# Shaping a minibinder against a C_GCAxxG_C_C family protein

The target was a bacterial C_GCAxxG_C_C family protein.

Target sequence: MIEKISVKKVREVAEEHFRKGEFYCSEAIVASIKSNFEVDMPDEMIAMASGFPVGIGKSKCTCGAVTGAVLCLGYFFGRTKGSNPQDPKSVKALQLAYELQDSFRQKHKCLCCSVQTKGMDMASGEHKAQCIRFTGEMAEKAAEIIVRELNIENIDE

Starting binder sequence: NQELEDLIMERQYRIEQRRNYLEALREDARDIVVNGVRDGVLFGDDPEEVRREVERLEGMTEEEFWEHNERHKERTEREIEELERELEELENQ

The two are predicted to dock like this:
Amino acid sequence: MIEKISVKKVREVAEEHFRKGEFYCSEAIVASIKSNFEVDMPDEMIAMASGFPVGIGKSKCTCGAVTGAVLCLGYFFGRTKGSNPQDPKSVKALQLAYELQDSFRQKHKCLCCSVQTKGMDMASGEHKAQCIRFTGEMAEKAAEIIVRELNIENIDE
Amino acid sequence: NQELEDLIMERQYRIEQRRNYLEALREDARDIVVNGVRDGVLFGDDPEEVRREVERLEGMTEEEFWEHNERHKERTEREIEELERELEELENQ
């Protein structure tokens, strides 16, 4: 349906949602993808992202920006019917999720919130500023993958 | 050697993160400081402690908030300077 989007706008909307405290990182990414791609994604997808913040339920494990972005990839490329391990949708969804989290690991070395926040003053805004950037990066990467795989034009403006 | 390169890259990364924080503090200070605590991202698990800290931050005058941010800015600048010295030492090995 939509033929053109701004990947930069997807990133900025996700960052703003999180910056303002409207949504946590995972939720902000889903909300931004939903609105910018103008897809018939149910609002429940945002709720499905609500458990991932702060490394999954505040356990400081895998970053919510990564898990929220992976959830978006599942919406576009995942399977909805039971099948087998060789299902092309399952294979593709795993490959795209790997590409996304690998980009995060290559830049930030680890997916874990506990590692990423080591040494931070938690009352300073440092963690919030870092998470805004992670949210933006993962929204951007997810959008880049989606436009590539669906042949949507990124207007780069 | 790879171990030395890893140490250099680690310092570069930490410098970059601190510079990004300083930029965010200049542009969006209240959003990152107050909402950083309110969101309870890693500040603490006790909702009452979070509420009290948010109330303290929101109750600050403009001058008090500026002083609060200046302390964080100055600490961060010192951390960058220390990292830059460490980086220089590593690069001279």

Every structure and effect described here was predicted by computer, and nothing was measured at the bench.

## Helix 2 and its surroundings

Step 1 made two replacements in the binder's helix 2, V37A and G40A, and predicted binding was stronger. Where glycine had made no steady contact, A40 rested against target M122. A37 kept valine's contact with target A123 and added a backbone-to-backbone hydrogen bond with M122. A smaller side chain at 37 may have let the backbones approach, while alanine at 40 offered a methyl group and a greater helical tendency. Both were carried forward into the baseline, the best design so far.

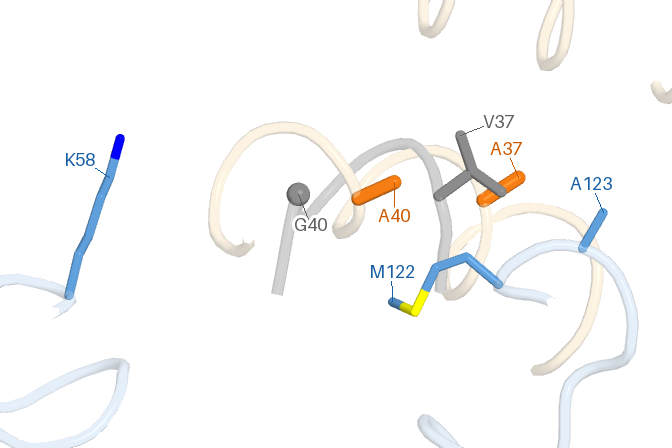
V37A and G40A near target M122 and A123, with old side chains gray, new ones orange and target residues blue. Dashes in these pictures mark polar contacts in a single prediction; only those that persist from model to model count as bonds in the text.

Step 2 tried N20F and L42F on this baseline, and the design ranked lower. In helix 1, F20 lay against target A129 and R133, which asparagine had only grazed. F42 kept leucine's contacts with target Y24 and V54 and added K58. However, binder A37 lost its backbone hydrogen bond, suggesting that the rings gained contact at the cost of shifting helix 2.

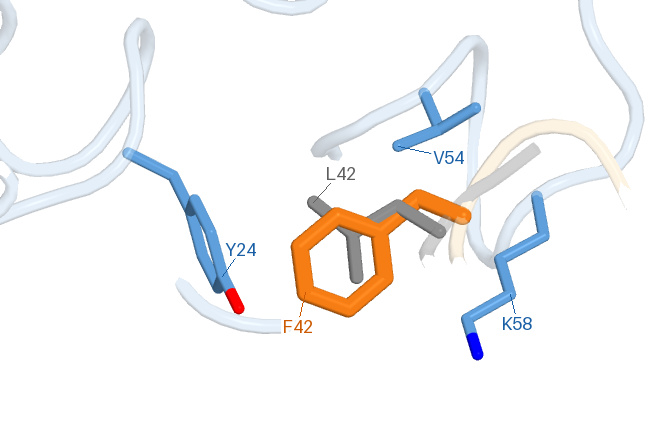
L42F beside target Y24, V54 and K58.

In step 3, N20M with E53G was strongly disfavored by the calculation. Binder N20 had skimmed target A129 and R133, and E53 in helix 3 had touched target A123. The variant could not be placed reliably, so no new contacts explained the result. Glycine may have loosened helix 3.

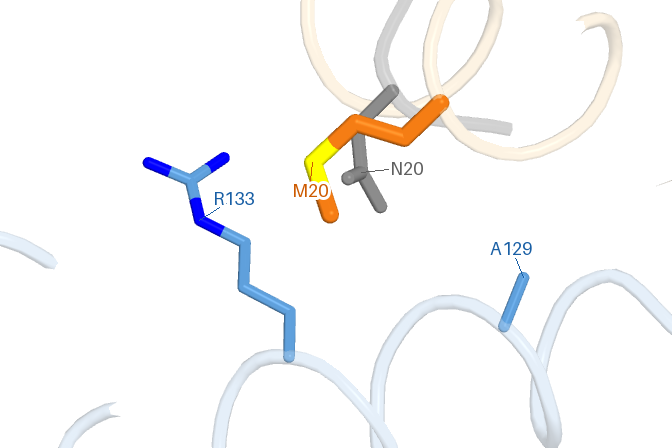
N20M near target A129 and R133.

Step 4 combined N20Y with D39H, and predicted binding was much weaker. Y20 settled against target A129 and R133. H39 touched target F18 and K128, but lacked the salt bridge that aspartate had made to that lysine. Binder D28 also lost its bridge to target R19. The lost charge pairs may have mattered, although binder D31 formed a new one with target K128.

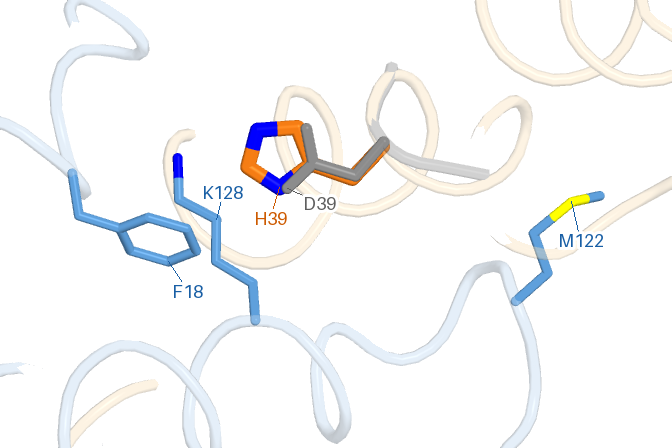
D39H among target F18, M122 and K128.

The replacements of step 5, I32L and N35M, were predicted to diminish binding. L32 retained contact with target G125 and K128 and also reached A129. M35 leaned on target K128, but gave up asparagine's hydrogen bond to the backbone of target R19, and binder E16 lost its salt bridge to target R133. Extra nonpolar contact apparently did not repay the polar losses.

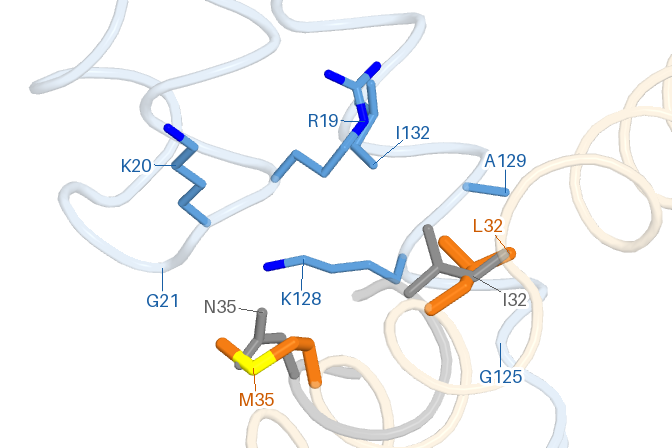
I32L and N35M with target R19, G125, K128 and A129.

Step 6 introduced I32R and L42G, which were predicted to be highly deleterious. I32 had lain against target G125 and K128, and L42 against target Y24 and V54. No dependable arrangement emerged for the variant. Placing a positive charge near a lysine and removing a hydrophobic side chain were both plausible causes.

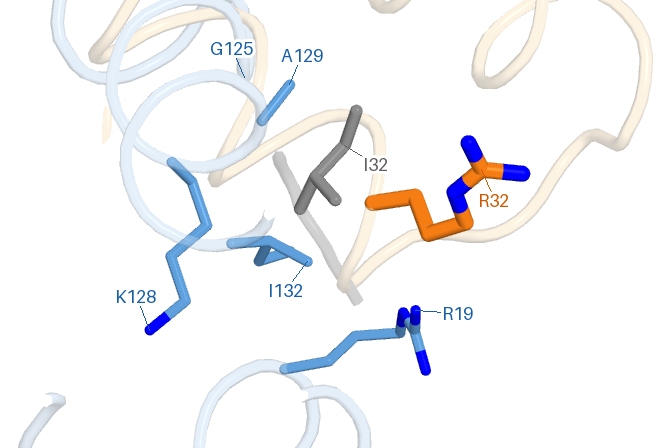
I32R, with the variant laid onto the earlier design's pose, near target R19, G125 and K128.

With V33I and D39L, the design of step 7 ranked far lower. Binder position 33 stayed at the fringe of the interface with either side chain. L39 exchanged the salt bridge to target K128 for contact with target F18, and binder D28 and D31 both left target R19. As in step 4, reaching the aromatic ring seemed a poor substitute for pairing with the lysine.

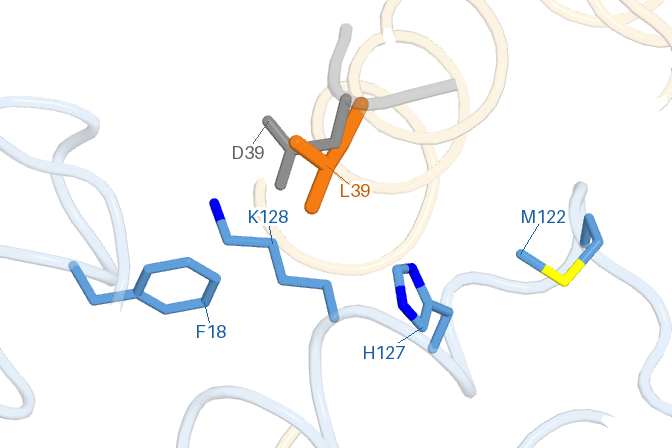
D39L beside target F18 and K128.

## Helix 1 and contacts across the interface

Step 8 made E16K and L42I, a pair predicted to diminish binding sharply. E16 had formed a salt bridge with target R133, whereas K16 only brushed target K107 and H108. I42 kept leucine's partners, target Y24 and V54, though binder A37 and H68 lost hydrogen bonds to the target backbone. Reversing a charge beside basic residues was a likely cost, but isoleucine's branching could also have contributed.

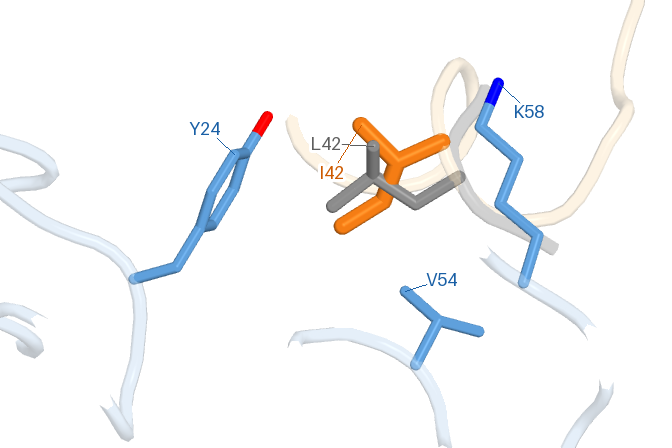
L42I next to target Y24, V54 and K58.

Step 9 made Y13D and N20Y, a pair predicted to boost binding. D13 preserved tyrosine's hydrogen bond to target H108, while adding contact with K107 and a salt bridge to R133, as suits an acid in a basic patch. Y20 spread over target A129, I132 and R133 and hydrogen bonded to E15, far more than asparagine had done. Binder D6 also paired with target K109. N20Y had appeared in the poorly ranked step 4, so it did not guarantee a gain, and neither replacement was tested alone. Both joined the baseline.

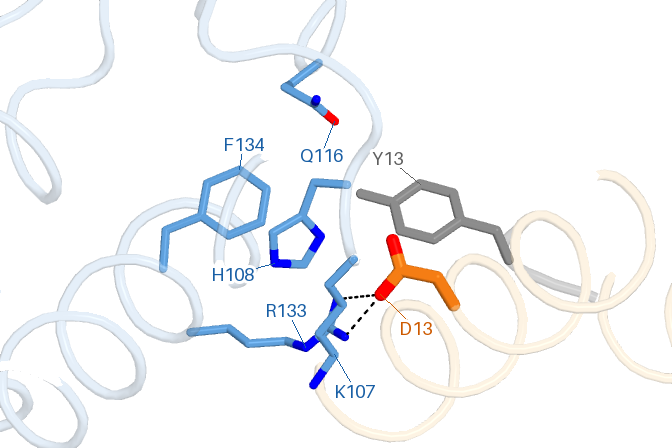
Y13D among target K107, H108 and R133.

In step 10, Y21I and E53G left predicted binding much weaker than in the new baseline. Y21 had covered target S124, G125, E126 and A129 and hydrogen bonded to the S124 backbone. The smaller I21, lacking a hydroxyl, touched only E126. G53 gave up the contact with target A123. Either loss could have mattered, and both designs containing E53G had fared badly.

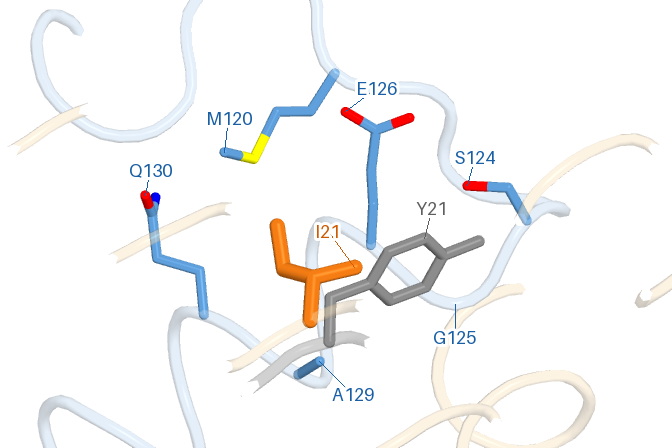
Y21I beside target S124, G125, E126 and A129.

Step 11 paired Q17E with L42A and was predicted to be roughly neutral. E17 still touched target R133, but lost glutamine's hydrogen bond to it and sat near the like charge of target E126. A42 held target Y24 but no longer reached V54. New contacts, including binder E49 with target M122, may have compensated. The baseline was kept, although leucine at 42 did not appear essential.

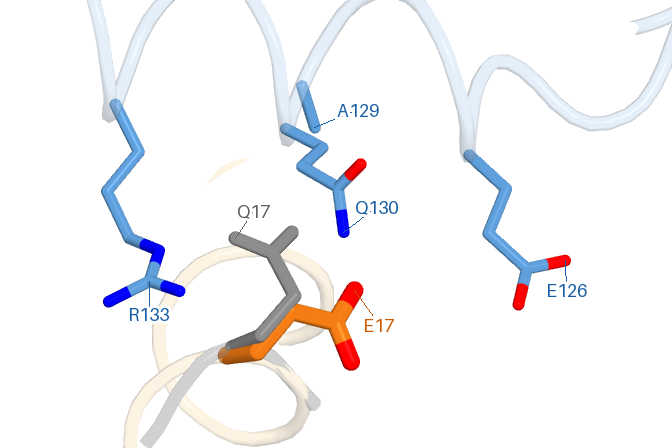
Q17E near target E126, Q130 and R133.

## Hydrogen bonds and aromatic side chains

For step 12, the replacements were N35K and H72V, and the calculation strongly disfavored them. K35 lost the hydrogen bond to the backbone of target R19 and made only glancing contact with target R19, K20 and K128, whose positive charges may have repelled it. In helix 4, V72 failed to maintain histidine's contact with target S124.

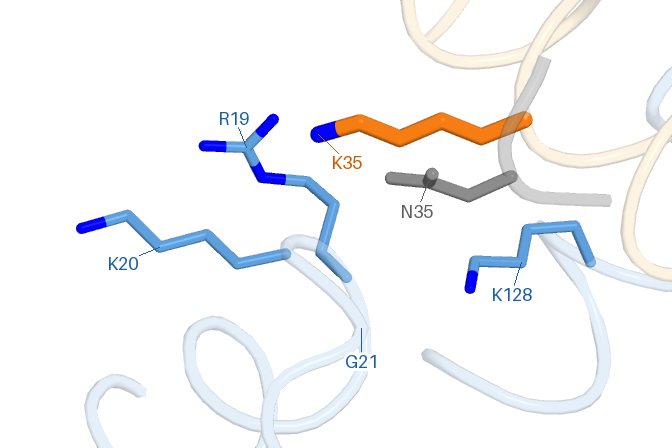
N35K among target R19, K20 and K128.

Step 13 tested Y20D with V33H, and the design ranked far lower. D20 formed a salt bridge with target R133, but surrendered tyrosine's contacts with target A129 and I132 and its hydrogen bond to E15. H33 remained peripheral, just reaching target S124. A charge pair apparently could not stand in for the ring, although the bulkier histidine may have carried its own cost.

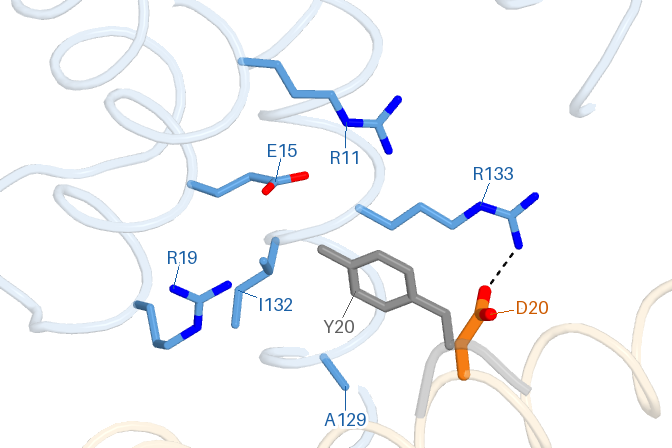
Y20D with target E15, A129, I132 and R133.

Y20Q and F43G, in step 14, were predicted to be deleterious. Q20 hydrogen bonded to target R133 but let go of tyrosine's other partners. F43 had nestled against target V54, M122 and H127, with a backbone hydrogen bond to K60, whereas G43 scarcely met V54. Both replacements removed an aromatic ring, probably leaving less nonpolar surface buried.

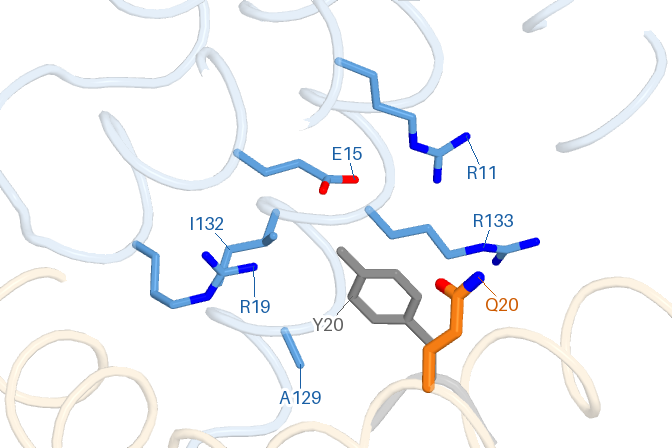
Y20Q beside target E15, A129, I132 and R133.

Step 15 brought in Y21W and N35Q, and predicted binding fell steeply. W21 covered the same target residues as tyrosine, without the hydrogen bond to the S124 backbone. The longer Q35 touched target K20 and G21 instead of bonding to the R19 backbone. Because hydrogen bonds depend on distance and angle, even these related side chains may have misplaced their donors.

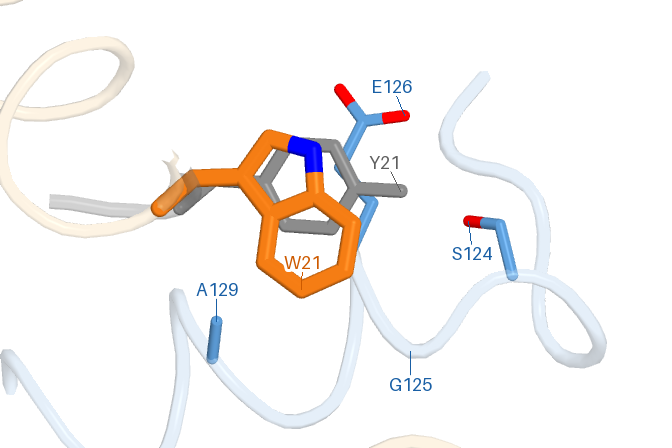
Y21W against target S124, G125, E126 and A129.

## Around the salt bridges

In step 16, D39P with L42F was heavily disfavored by the calculation. The original residues had supplied the salt bridge to target K128 and contacts with target Y24 and V54. The variant's position was too uncertain for its contacts to be read. Proline removed the charge and, lacking a backbone amide hydrogen, may also have distorted helix 2.

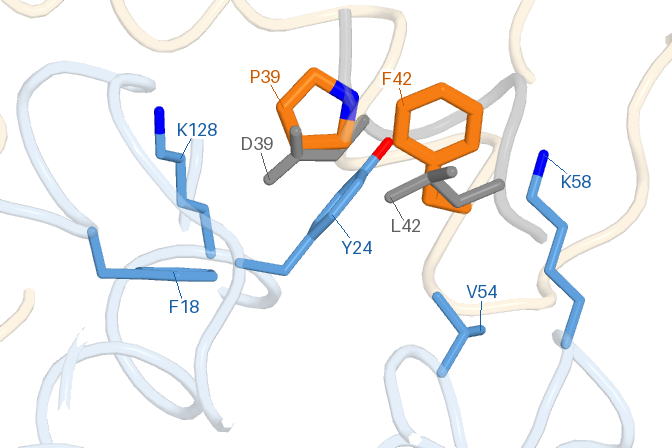
D39P and L42F near target F18, Y24, V54 and K128.

Step 17 combined D31E and R75L, and predicted binding was weaker. E31 stayed against target R19 but, despite keeping its negative charge, lost the salt bridge to target K20. L75 made no lasting contact where arginine had paired with target E126. Each replacement thus removed a charge pair, which plausibly explained the decline.

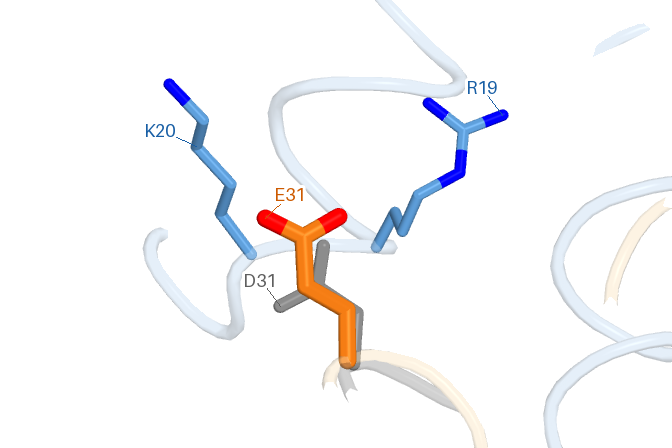
D31E beside target R19 and K20.

With E16D and H72K, step 18 ranked lower than the baseline. E16 had bridged to target K107 and R133, whereas the shorter D16 hardly reached R133. K72 preserved the contact with target S124. Binder D6 and D31 also lost their salt bridges. Reach, as well as charge, seemed to matter at binder position 16, though its effect was not isolated.

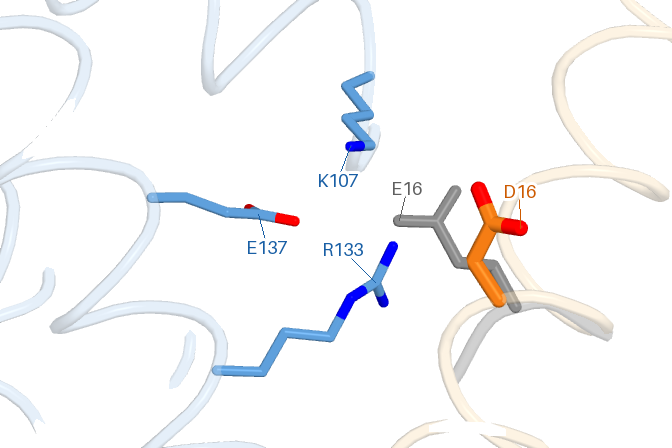
E16D near target K107, R133 and E137.

## The interface as a whole

The best design was the baseline from step 9, carrying Y13D, N20Y, V37A and G40A. It ranked far higher than the starting binder, and its interface was predicted with confidence.

Final binder sequence: NQELEDLIMERQDRIEQRRYYLEALREDARDIVVNGARDAVLFGDDPEEVRREVERLEGMTEEEFWEHNERHKERTEREIEELERELEELENQ

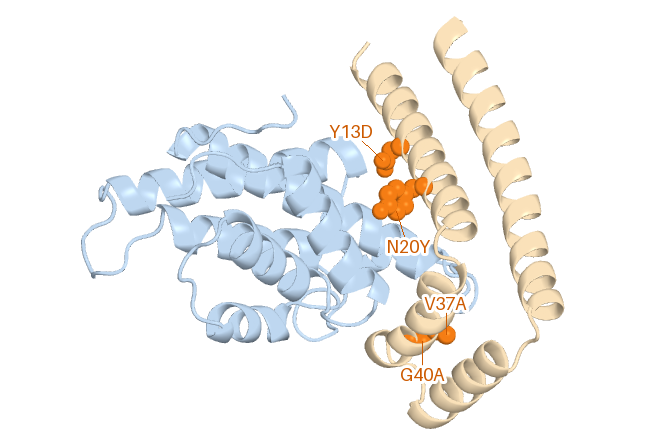
The final complex, with the target pale blue, the binder pale orange and side chains that differ from the start as orange spheres.

Since replacements came in pairs, preferences at single positions remained inferences. The predictions favored acids of suitable length facing the target's basic residues: binder D6, D13 and E16 toward target K107, K109 and R133, and binder D28, D31 and D39 toward target R19, K20 and K128. Binder R75 supplied the opposite pairing, with target E126.

They also favored side chains placed for hydrogen bonding, namely tyrosines at binder positions 20 and 21, whose rings added broad contact, and asparagine at 35. Around target M122, the preferred arrangement was alanine at binder positions 37 and 40 with phenylalanine at 43. Binder position 42 accepted leucine or, in one pairing, alanine.

The changes to avoid, by these predictions, were removing the acid at binder position 39, reversing or shortening the one at 16, giving up the hydrogen bonds from 21 and 35 to the target backbone, and putting glycine or proline into the helices. Added bulk was disfavored when it came at the expense of an existing salt bridge or hydrogen bond.